The target was a PIN domain ribonuclease of the VapC toxin family, from an Acidobacteriota bacterium: MKIYVLDASAVFIFLQKKPGAAKVNDLLKQAMDEHAQLLMSAINYAEVYGKIAREHGVDRARVTMNAVGSLPINILDATLRRCVQAADIKNQYKLYYADSFAAALAMEHKATLVTSDSDFRKLGHSSPVLWLKS

The starting design was a 69-residue minibinder: NEEEEKEERLIRQLRKLVRAFLELRAEAFEAEEAGDEEGAEELEKLAEQILDLIFDLFQIIVRRRRRRQ

Here is the predicted structure of the unmutated complex.
Amino acid sequence: MKIYVLDASAVFIFLQKKPGAAKVNDLLKQAMDEHAQLLMSAINYAEVYGKIAREHGVDRARVTMNAVGSLPINILDATLRRCVQAADIKNQYKLYYADSFAAALAMEHKATLVTSDSDFRKLGHSSPVLWLKS
Amino acid sequence: NEEEEKEERLIRQLRKLVRAFLELRAEAFEAEEAGDEEGAEELEKLAEQILDLIFDLFQIIVRRRRRRQ
């Protein structure tokens, strides 16, 4: 069973039905059937909430994130150990703060990172990436 | 106990709704790719209705948990 880590861009693509949304939808269907496992860092979850709250208000953000919470995505806490791991990844690859949590989580679980954010090219061959827009 | 078993039944219904939502969106994606924009739009509207039901059922489950605390 393959393990995938979704970053904020993957969730936005799914919610907004942007190019790549069909692929995210397929991964969610696989997770419903227990043929795949989907993970997301709580930091990236908060990133999605924050952007929606800023652009559309807190009420809209809460409703939207409740819907995300009903999807077969395991939201994993940013424990102290994961924060340290993310800091090391950030320094090593020169990633933004939230991106480093997604990358570190993917490495922790030997997962494929699912994203449209080209900044993750900085990982090189260190972690597999499924590109939603290429 | 009976409260845990009832919650489990509601969660099973929620999973059924989530599956139905994902399947309808997949059908909408296929219709759009086949050039059937009207069919895709109809399927997307139906999927949105299922999503509203998911929100309602999720809120019921959350309220039941809070009352038990």
């Amino acid at each position: 069973m393959k393990i995938y880590v979704l970053d904020a861009s993957a969730v936005f693509i799914f919610l907004q039905k942007k190019p790549g949304a069909a692929k995210v939808n397929d991964l969610l269907k696989q997770a419903m059937d227990e043929h795949a496992q989907l993970l997301m860092s709580a930091i990236n979850y908060a990133e999605v909430y924050g952007k929606i709250a800023r652009e559309h208000g807190v009420d809209r953000a809460r409703v939207t994130m409740n819907a995300v919470g009903s999807l077969p995505i395991n939201i994993l806490d940013a424990t102290l150990r994961r924060c340290v791991q993310a800091a090391d990844i950030k320094n090593q690859y020169k990633l933004y703060y939230a991106d480093s949590f997604a990358a570190a989580l993917a490495m922790e679980h030997k997962a494929t990172l699912v994203t449209s954010d080209s900044d993750f090219r900085k990982l090189g061959h260190s972690s597999p990436v499924l590109w939603l827009k290429s | 106990n009976e409260e845990e078993e009832k919650e489990e039944r509601l969660i099973r219904q929620l999973r059924k709704l989530v599956r139905a939502f994902l399947e309808l969106r997949a059908e909408a994606f296929e219709a759009e790719e086949a050039g059937d924009e009207e069919g895709a739009e109809e399927l997307e509207k139906l999927a949105e209705q299922i999503l509203d039901l998911i929100f309602d059922l999720f809120q019921i489950i959350v309220r039941r948990r809070r009352r038990r605390q």

The site was a mostly helical surface built from two stretches of the target. The first offered nonpolar side chains at F14, A21, A22, L28 and M32, interspersed with polar N25 and charged K17, K29 and D33. The second, from V63 to P72, was uncharged and included N66 and the small residues A67, G69 and S70. All structures and binding effects described here were computed, and none was measured.

The binder's first helix laid V18, F21, L22 and F29 against the target, while R19 and E23 formed salt bridges with target D33 and K29, and R25 hydrogen-bonded to the backbone of target F14. From the second helix, E44 paired with target K17, F55 met target V63 and F58 met target N66. Each round made substitutions in the incumbent, the best design so far, and was judged against it.

## Round 1: F21H/I54V

With F21H/I54V, the binder was predicted to bind far worse than the starting design. Binder F21 had rested against target F14, ring against ring, but the smaller, more polar histidine only grazed it. Nearby, binder R25 lost its packing against target K17. On the second helix, valine brushed target S70 as lightly as isoleucine had. The weakened aromatic contact was the likelier cause, although the two substitutions were not separated. Neither was kept.

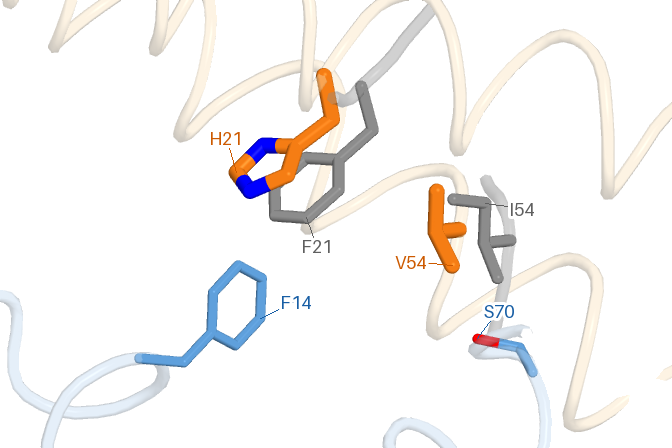
F21H/I54V beside target F14 and S70, with old side chains in gray, new ones in orange and target residues in blue. These views use one predicted model apiece and draw its polar contacts as dashes; some don't hold up in repeat predictions, and the text doesn't count them.

## Round 2: R25Y

The single substitution R25Y was predicted to bind far worse. Binder R25 had stretched along target F14 and K17 and donated a hydrogen bond to the F14 backbone. Arginine suits such a job because it carries hydrogen-bond donors at the end of a long, flexible stem, a geometry that a rigid tyrosine ring probably could not reproduce. The variant could not be placed reliably on the target, so its contacts were unknown. R25 stayed.

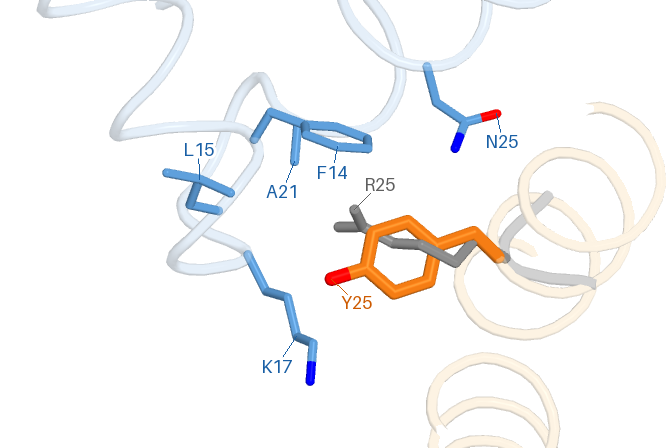
R25Y with target F14, L15, K17, A21 and N25.

## Round 3: L22A/F58G

L22A/F58G was predicted to bind far worse and was discarded. Binder L22 had sat among target F14, L28 and K29, with a backbone hydrogen bond to target N25, while binder F58 had covered target N66. No dependable model of the new complex emerged. Both substitutions stripped away nonpolar surface, and glycine also tends to loosen a helix, so either could have been responsible.

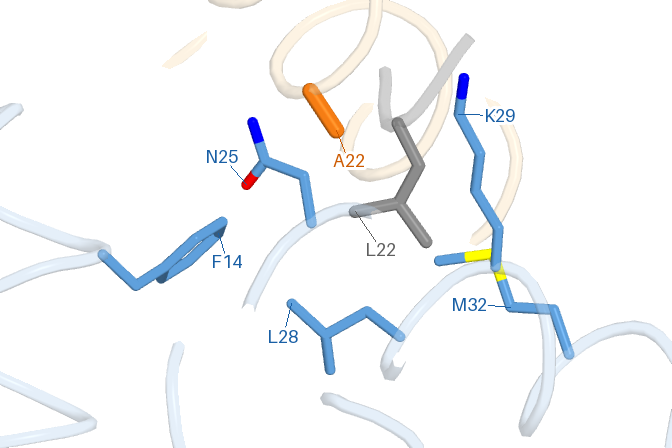
L22A with target F14, N25, L28, K29 and M32.

## Round 4: F55M/Q59R

The design carrying F55M/Q59R was predicted to bind better and became the incumbent. On the second helix, binder F55 had contacted target V63, whereas methionine reached both V63 and A67. An aliphatic chain may have fitted these small nonpolar residues more closely than a flat ring. Binder Q59 had skimmed target N66, and the arginine replacing it found no lasting partner. The contacts therefore pointed to M55, without proving that it acted alone, and both substitutions were carried forward.

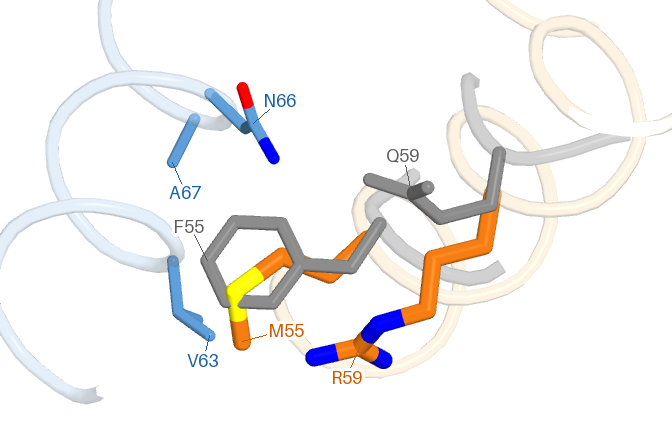
F55M/Q59R with target V63, N66 and A67.

## Round 5: L22V/F58Q

For L22V/F58Q, the prediction was worse binding, and the incumbent stood. The shorter valine at binder position 22 kept target L28, K29 and the backbone hydrogen bond to N25, and it picked up M32, but it no longer reached F14. Binder Q58 lay against target N66 and A67 and hydrogen-bonded to the N66 backbone.

The changes spread further. Binder L14, V18 and R59 gained contacts with target S70, L71 and V63, respectively, while binder R15 and V18 lost target M32 and binder M55 lost target A67. The new contacts apparently did not repay those given up, though the cost could not be assigned to either substitution.

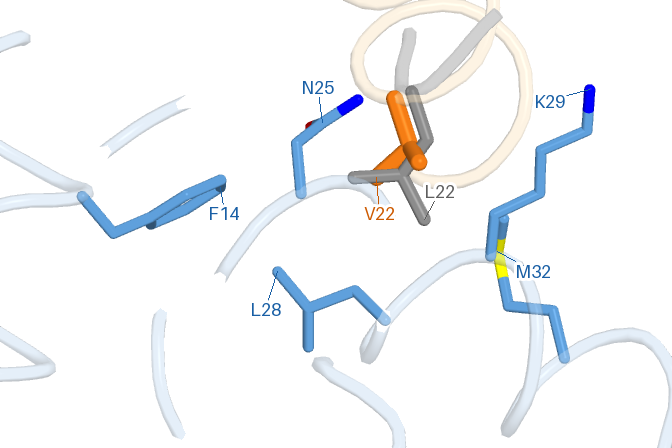
L22V with target F14, N25, L28, K29 and M32.

## Round 6: E44D

E44D was predicted to bind about as well as the incumbent. Binder E44 had both leaned against target K17 and formed a salt bridge with it. Aspartate, shorter by a methylene group, kept the salt bridge and gave up the packing, which suggested that the extra length contributed little. With nothing gained, E44 was retained.

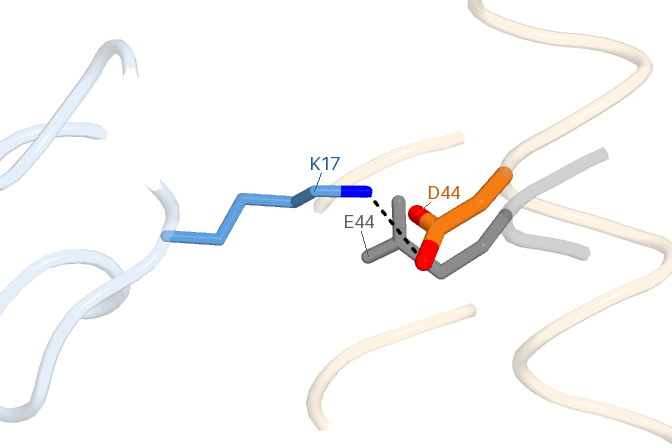
E44D with target K17.

## Round 7: L51V/I54L

Predicted binding was essentially unchanged by L51V/I54L. Binder L51 and I54, both on the second helix, had made only glancing contact with target A67 and S70, respectively, and neither replacement held on to the target. Such marginal contacts were presumably worth too little for their loss to register. The pair was not adopted.

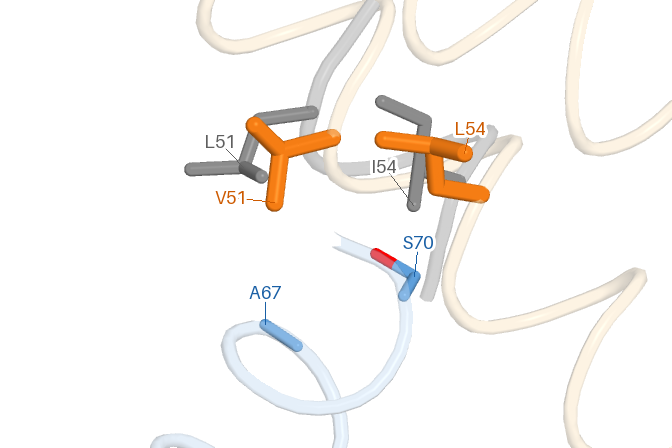
L51V/I54L with target A67 and S70.

## Round 8: G39T

The G39T variant was predicted to bind about the same. Position 39 lay in the binder's second helix, away from the interface, and neither glycine nor threonine engaged the target. The added side chain thus had nothing on the target to recognize, and G39 remained.

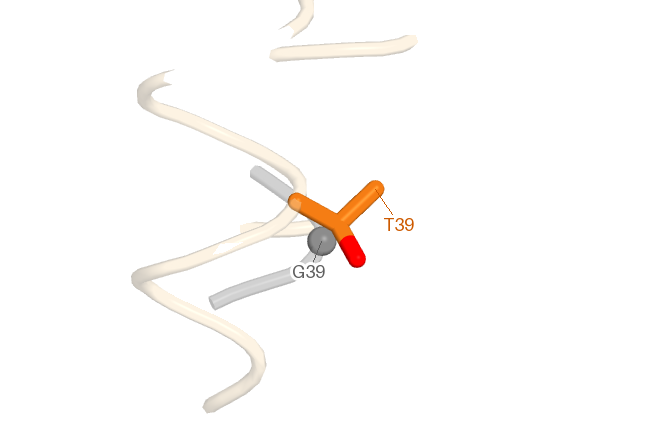
G39T, with no target residue near enough to be drawn.

## Round 9: F58Y

F58Y made no appreciable difference to predicted binding. Binder F58 had lain against target N66, while tyrosine settled against G69 and S70 instead. Glycine leaves the backbone exposed, offering a surface that a flat ring can cover, but here one contact patch seemed simply to be traded for another of similar value. The incumbent was unchanged.

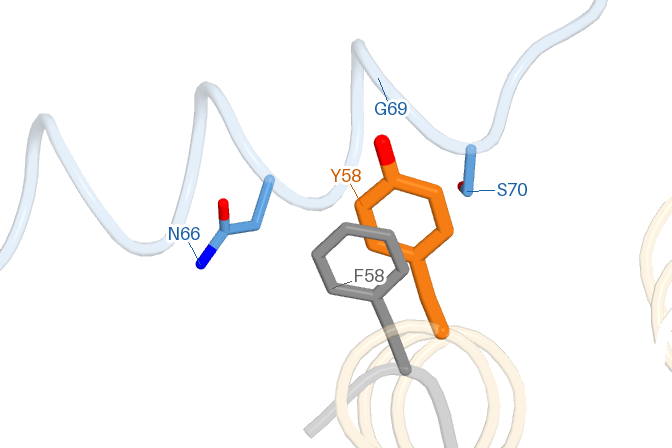
F58Y with target N66, G69 and S70.

## Round 10: L14P/F29I

The combination L14P/F29I was predicted to bind far worse and was dropped. Binder F29 had spanned target A21, A22 and N25, of which isoleucine retained only A22. Binder L14 had had no regular partner, and proline merely brushed target S70. Proline, however, lacks the amide hydrogen needed within a helix and may have distorted the first helix, consistent with binder V18 losing target M32.

On the second helix, binder M55 gained target T64, and binder F58 gained target A67 and S70. These additions did not rescue the design, whose decline could have come from the proline, the missing ring or both.

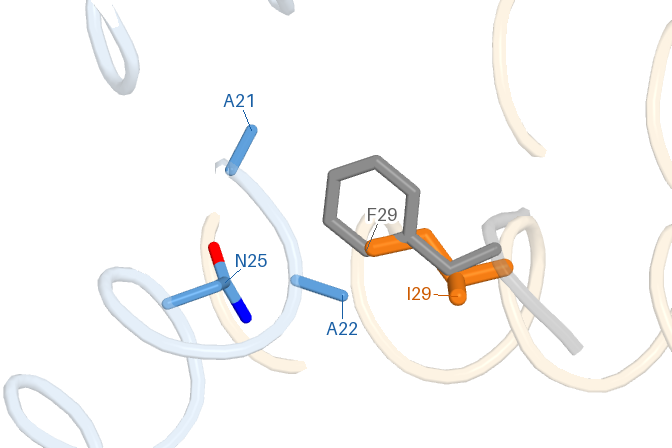
F29I with target A21, A22 and N25.

## Round 11: L22M/R59Y

L22M/R59Y was predicted to bind far worse. Binder L22 had fitted among target F14, L28 and K29, whereas binder R59 had had no persistent contact. The variant's placement on the target was too uncertain to interpret. Methionine is nonpolar too, but it may have lacked the branched shape this spot favored; harm from the tyrosine could not be excluded. Both were rejected.

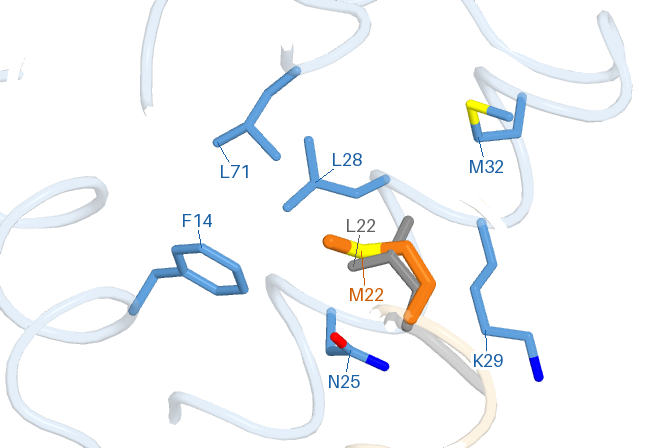
L22M with target F14, N25, L28, K29, M32 and L71.

## Round 12: A26E/F29W

With A26E/F29W, the design was predicted to bind worse, and neither substitution was kept. Binder A26 had only skirted target N25 and K29. Glutamate lay against K29 and formed a salt bridge with it, but also brought its negative charge close to target D26. Tryptophan at binder position 29 preserved the contacts with target A21, A22 and N25, and binder L22 gained packing against N25.

Repulsion from D26 plausibly outweighed the new salt bridge, particularly as binder E23 already paired with K29. The bulkier tryptophan might also have carried a cost that its contacts did not reveal.

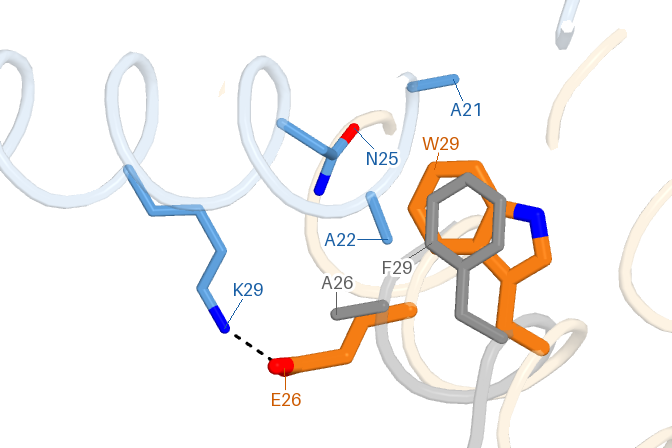
A26E/F29W with target A21, A22, N25 and K29.

## Round 13: R19W/F21V

Far worse binding was predicted for R19W/F21V, so the incumbent remained. Binder R19 had lain along target M32, hydrogen-bonded to its backbone and formed a salt bridge with target D33. Uncharged tryptophan could not supply that combination. Binder F21 touched target F14 only lightly in this incumbent, and valine offered still less reach. Losing the arginine was a reasonable explanation, but the complex could not be modelled with confidence and the two effects stayed entangled.

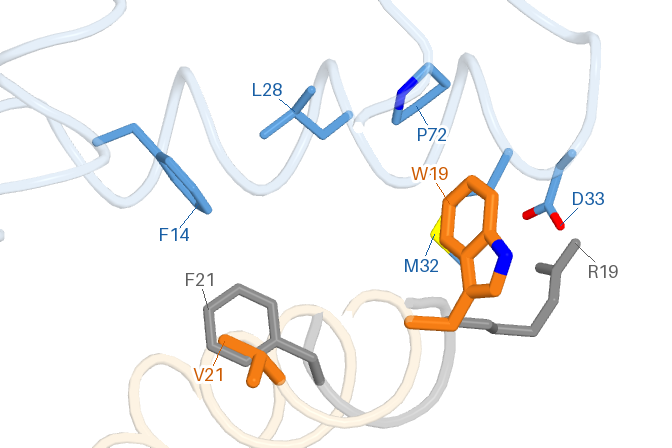
R19W/F21V with target F14, L28, M32, D33 and P72.

## Round 14: I54M/F58Y

I54M/F58Y was predicted to bind better, and it replaced the incumbent. Where binder I54 had just grazed target S70, the longer methionine rested against it. Binder Y58 kept the contact F58 had made with target N66 while also covering G69 and S70, and binder R59 now met N66 as well.

F58Y alone had been neutral on the same incumbent in round 9, so adding methionine made the difference. Its reach probably mattered, since neither valine nor leucine had engaged S70 firmly. Whether M54 would have helped without the tyrosine was not tested.

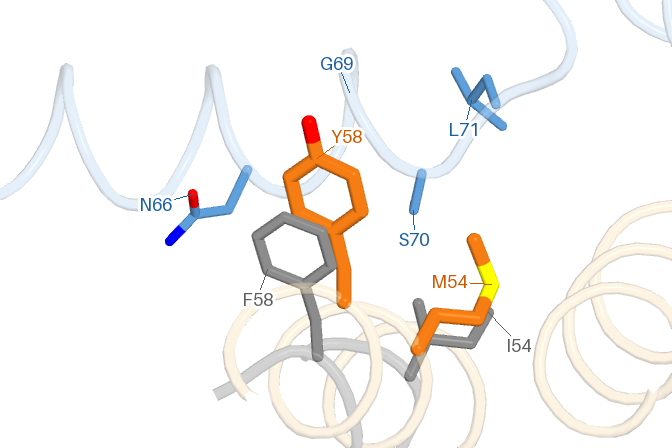
I54M/F58Y with target N66, G69, S70 and L71.

## Round 15: R25P/E44N

The R25P/E44N variant was predicted to bind worse and was set aside. Proline at binder position 25 lost the hydrogen bond to the backbone of target F14, along with the packing against F14 and K17. Binder E44 was only lightly touching K17 by this stage, and neutral asparagine made no stable contact. The binder also adopted a different pose. As in round 2, removing R25 probably cost an anchor, though helix distortion by proline or the loss of E44's charge may have contributed.

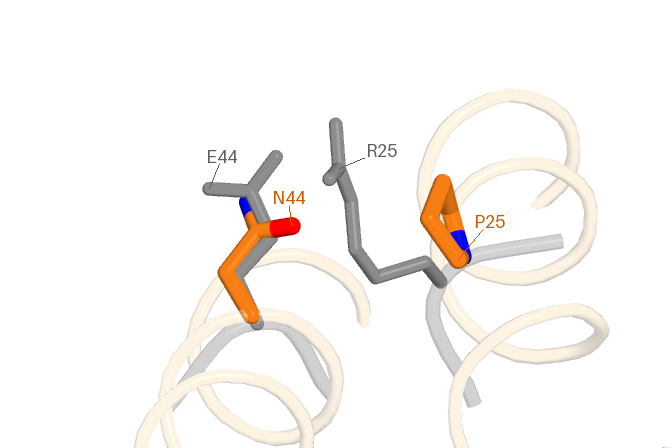
R25P/E44N, with the old binder laid onto the new pose and no target residue near enough to be drawn.

## Round 16: M55I

M55I was predicted to bind better and was kept. Binder M55 had by now been contacting target V63, N66 and A67, and isoleucine met exactly the same residues, so the contacts alone did not explain the gain. One possibility was that its compact, branched side chain fitted this patch with less loss of freedom than flexible methionine.

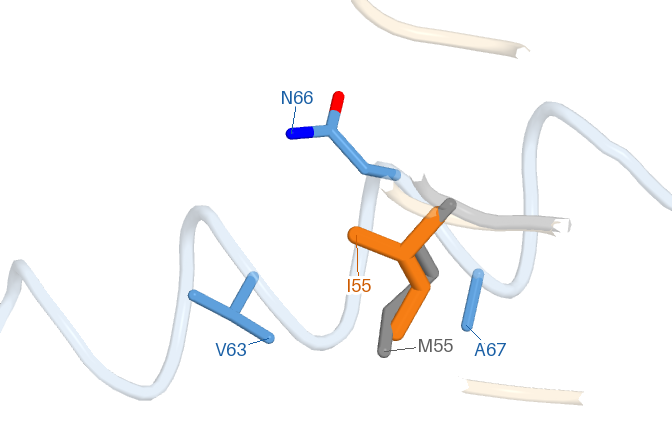
M55I with target V63, N66 and A67.

## The resulting design and its lessons

The best design overall carried I54M/F55I/F58Y/Q59R: NEEEEKEERLIRQLRKLVRAFLELRAEAFEAEEAGDEEGAEELEKLAEQILDLMIDLYRIIVRRRRRRQ

It was predicted to bind far better than the starting design, with a confidently modelled interface. All the retained substitutions lay on the second helix. In the final model, binder L14 also met target S70, R15 hydrogen-bonded to the backbone of target M32, and both E44 and E48 formed salt bridges with target K17.

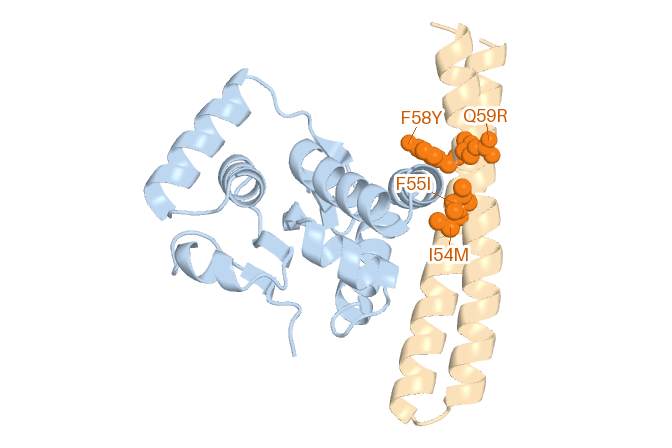
The whole final complex, with the target in pale blue, the binder in pale orange and the side chains that differ from the start as orange spheres.

On the binder's first helix, the predictions favored keeping the original side chains: phenylalanine at 21 against target F14, leucine at 22 among F14, L28 and K29, and phenylalanine at 29 across A21, A22 and N25. Arginines at 19 and 25 combined packing with hydrogen bonds to the target backbone, and R19 also paired with D33. Of these positions, only 25 was tested alone. Opposite target K17, either acidic residue served at position 44.

On the second helix, the predictions favored close coverage of the target from V63 to S70, with isoleucine at 55 and methionine at 54 accompanied by tyrosine at 58. R59 was carried along without separate evidence of benefit. They argued, mostly through paired substitutions, against shrinking the nonpolar anchors, replacing R19 or R25 with aromatic rings, putting proline into the first helix, and placing a negative charge beside target D26.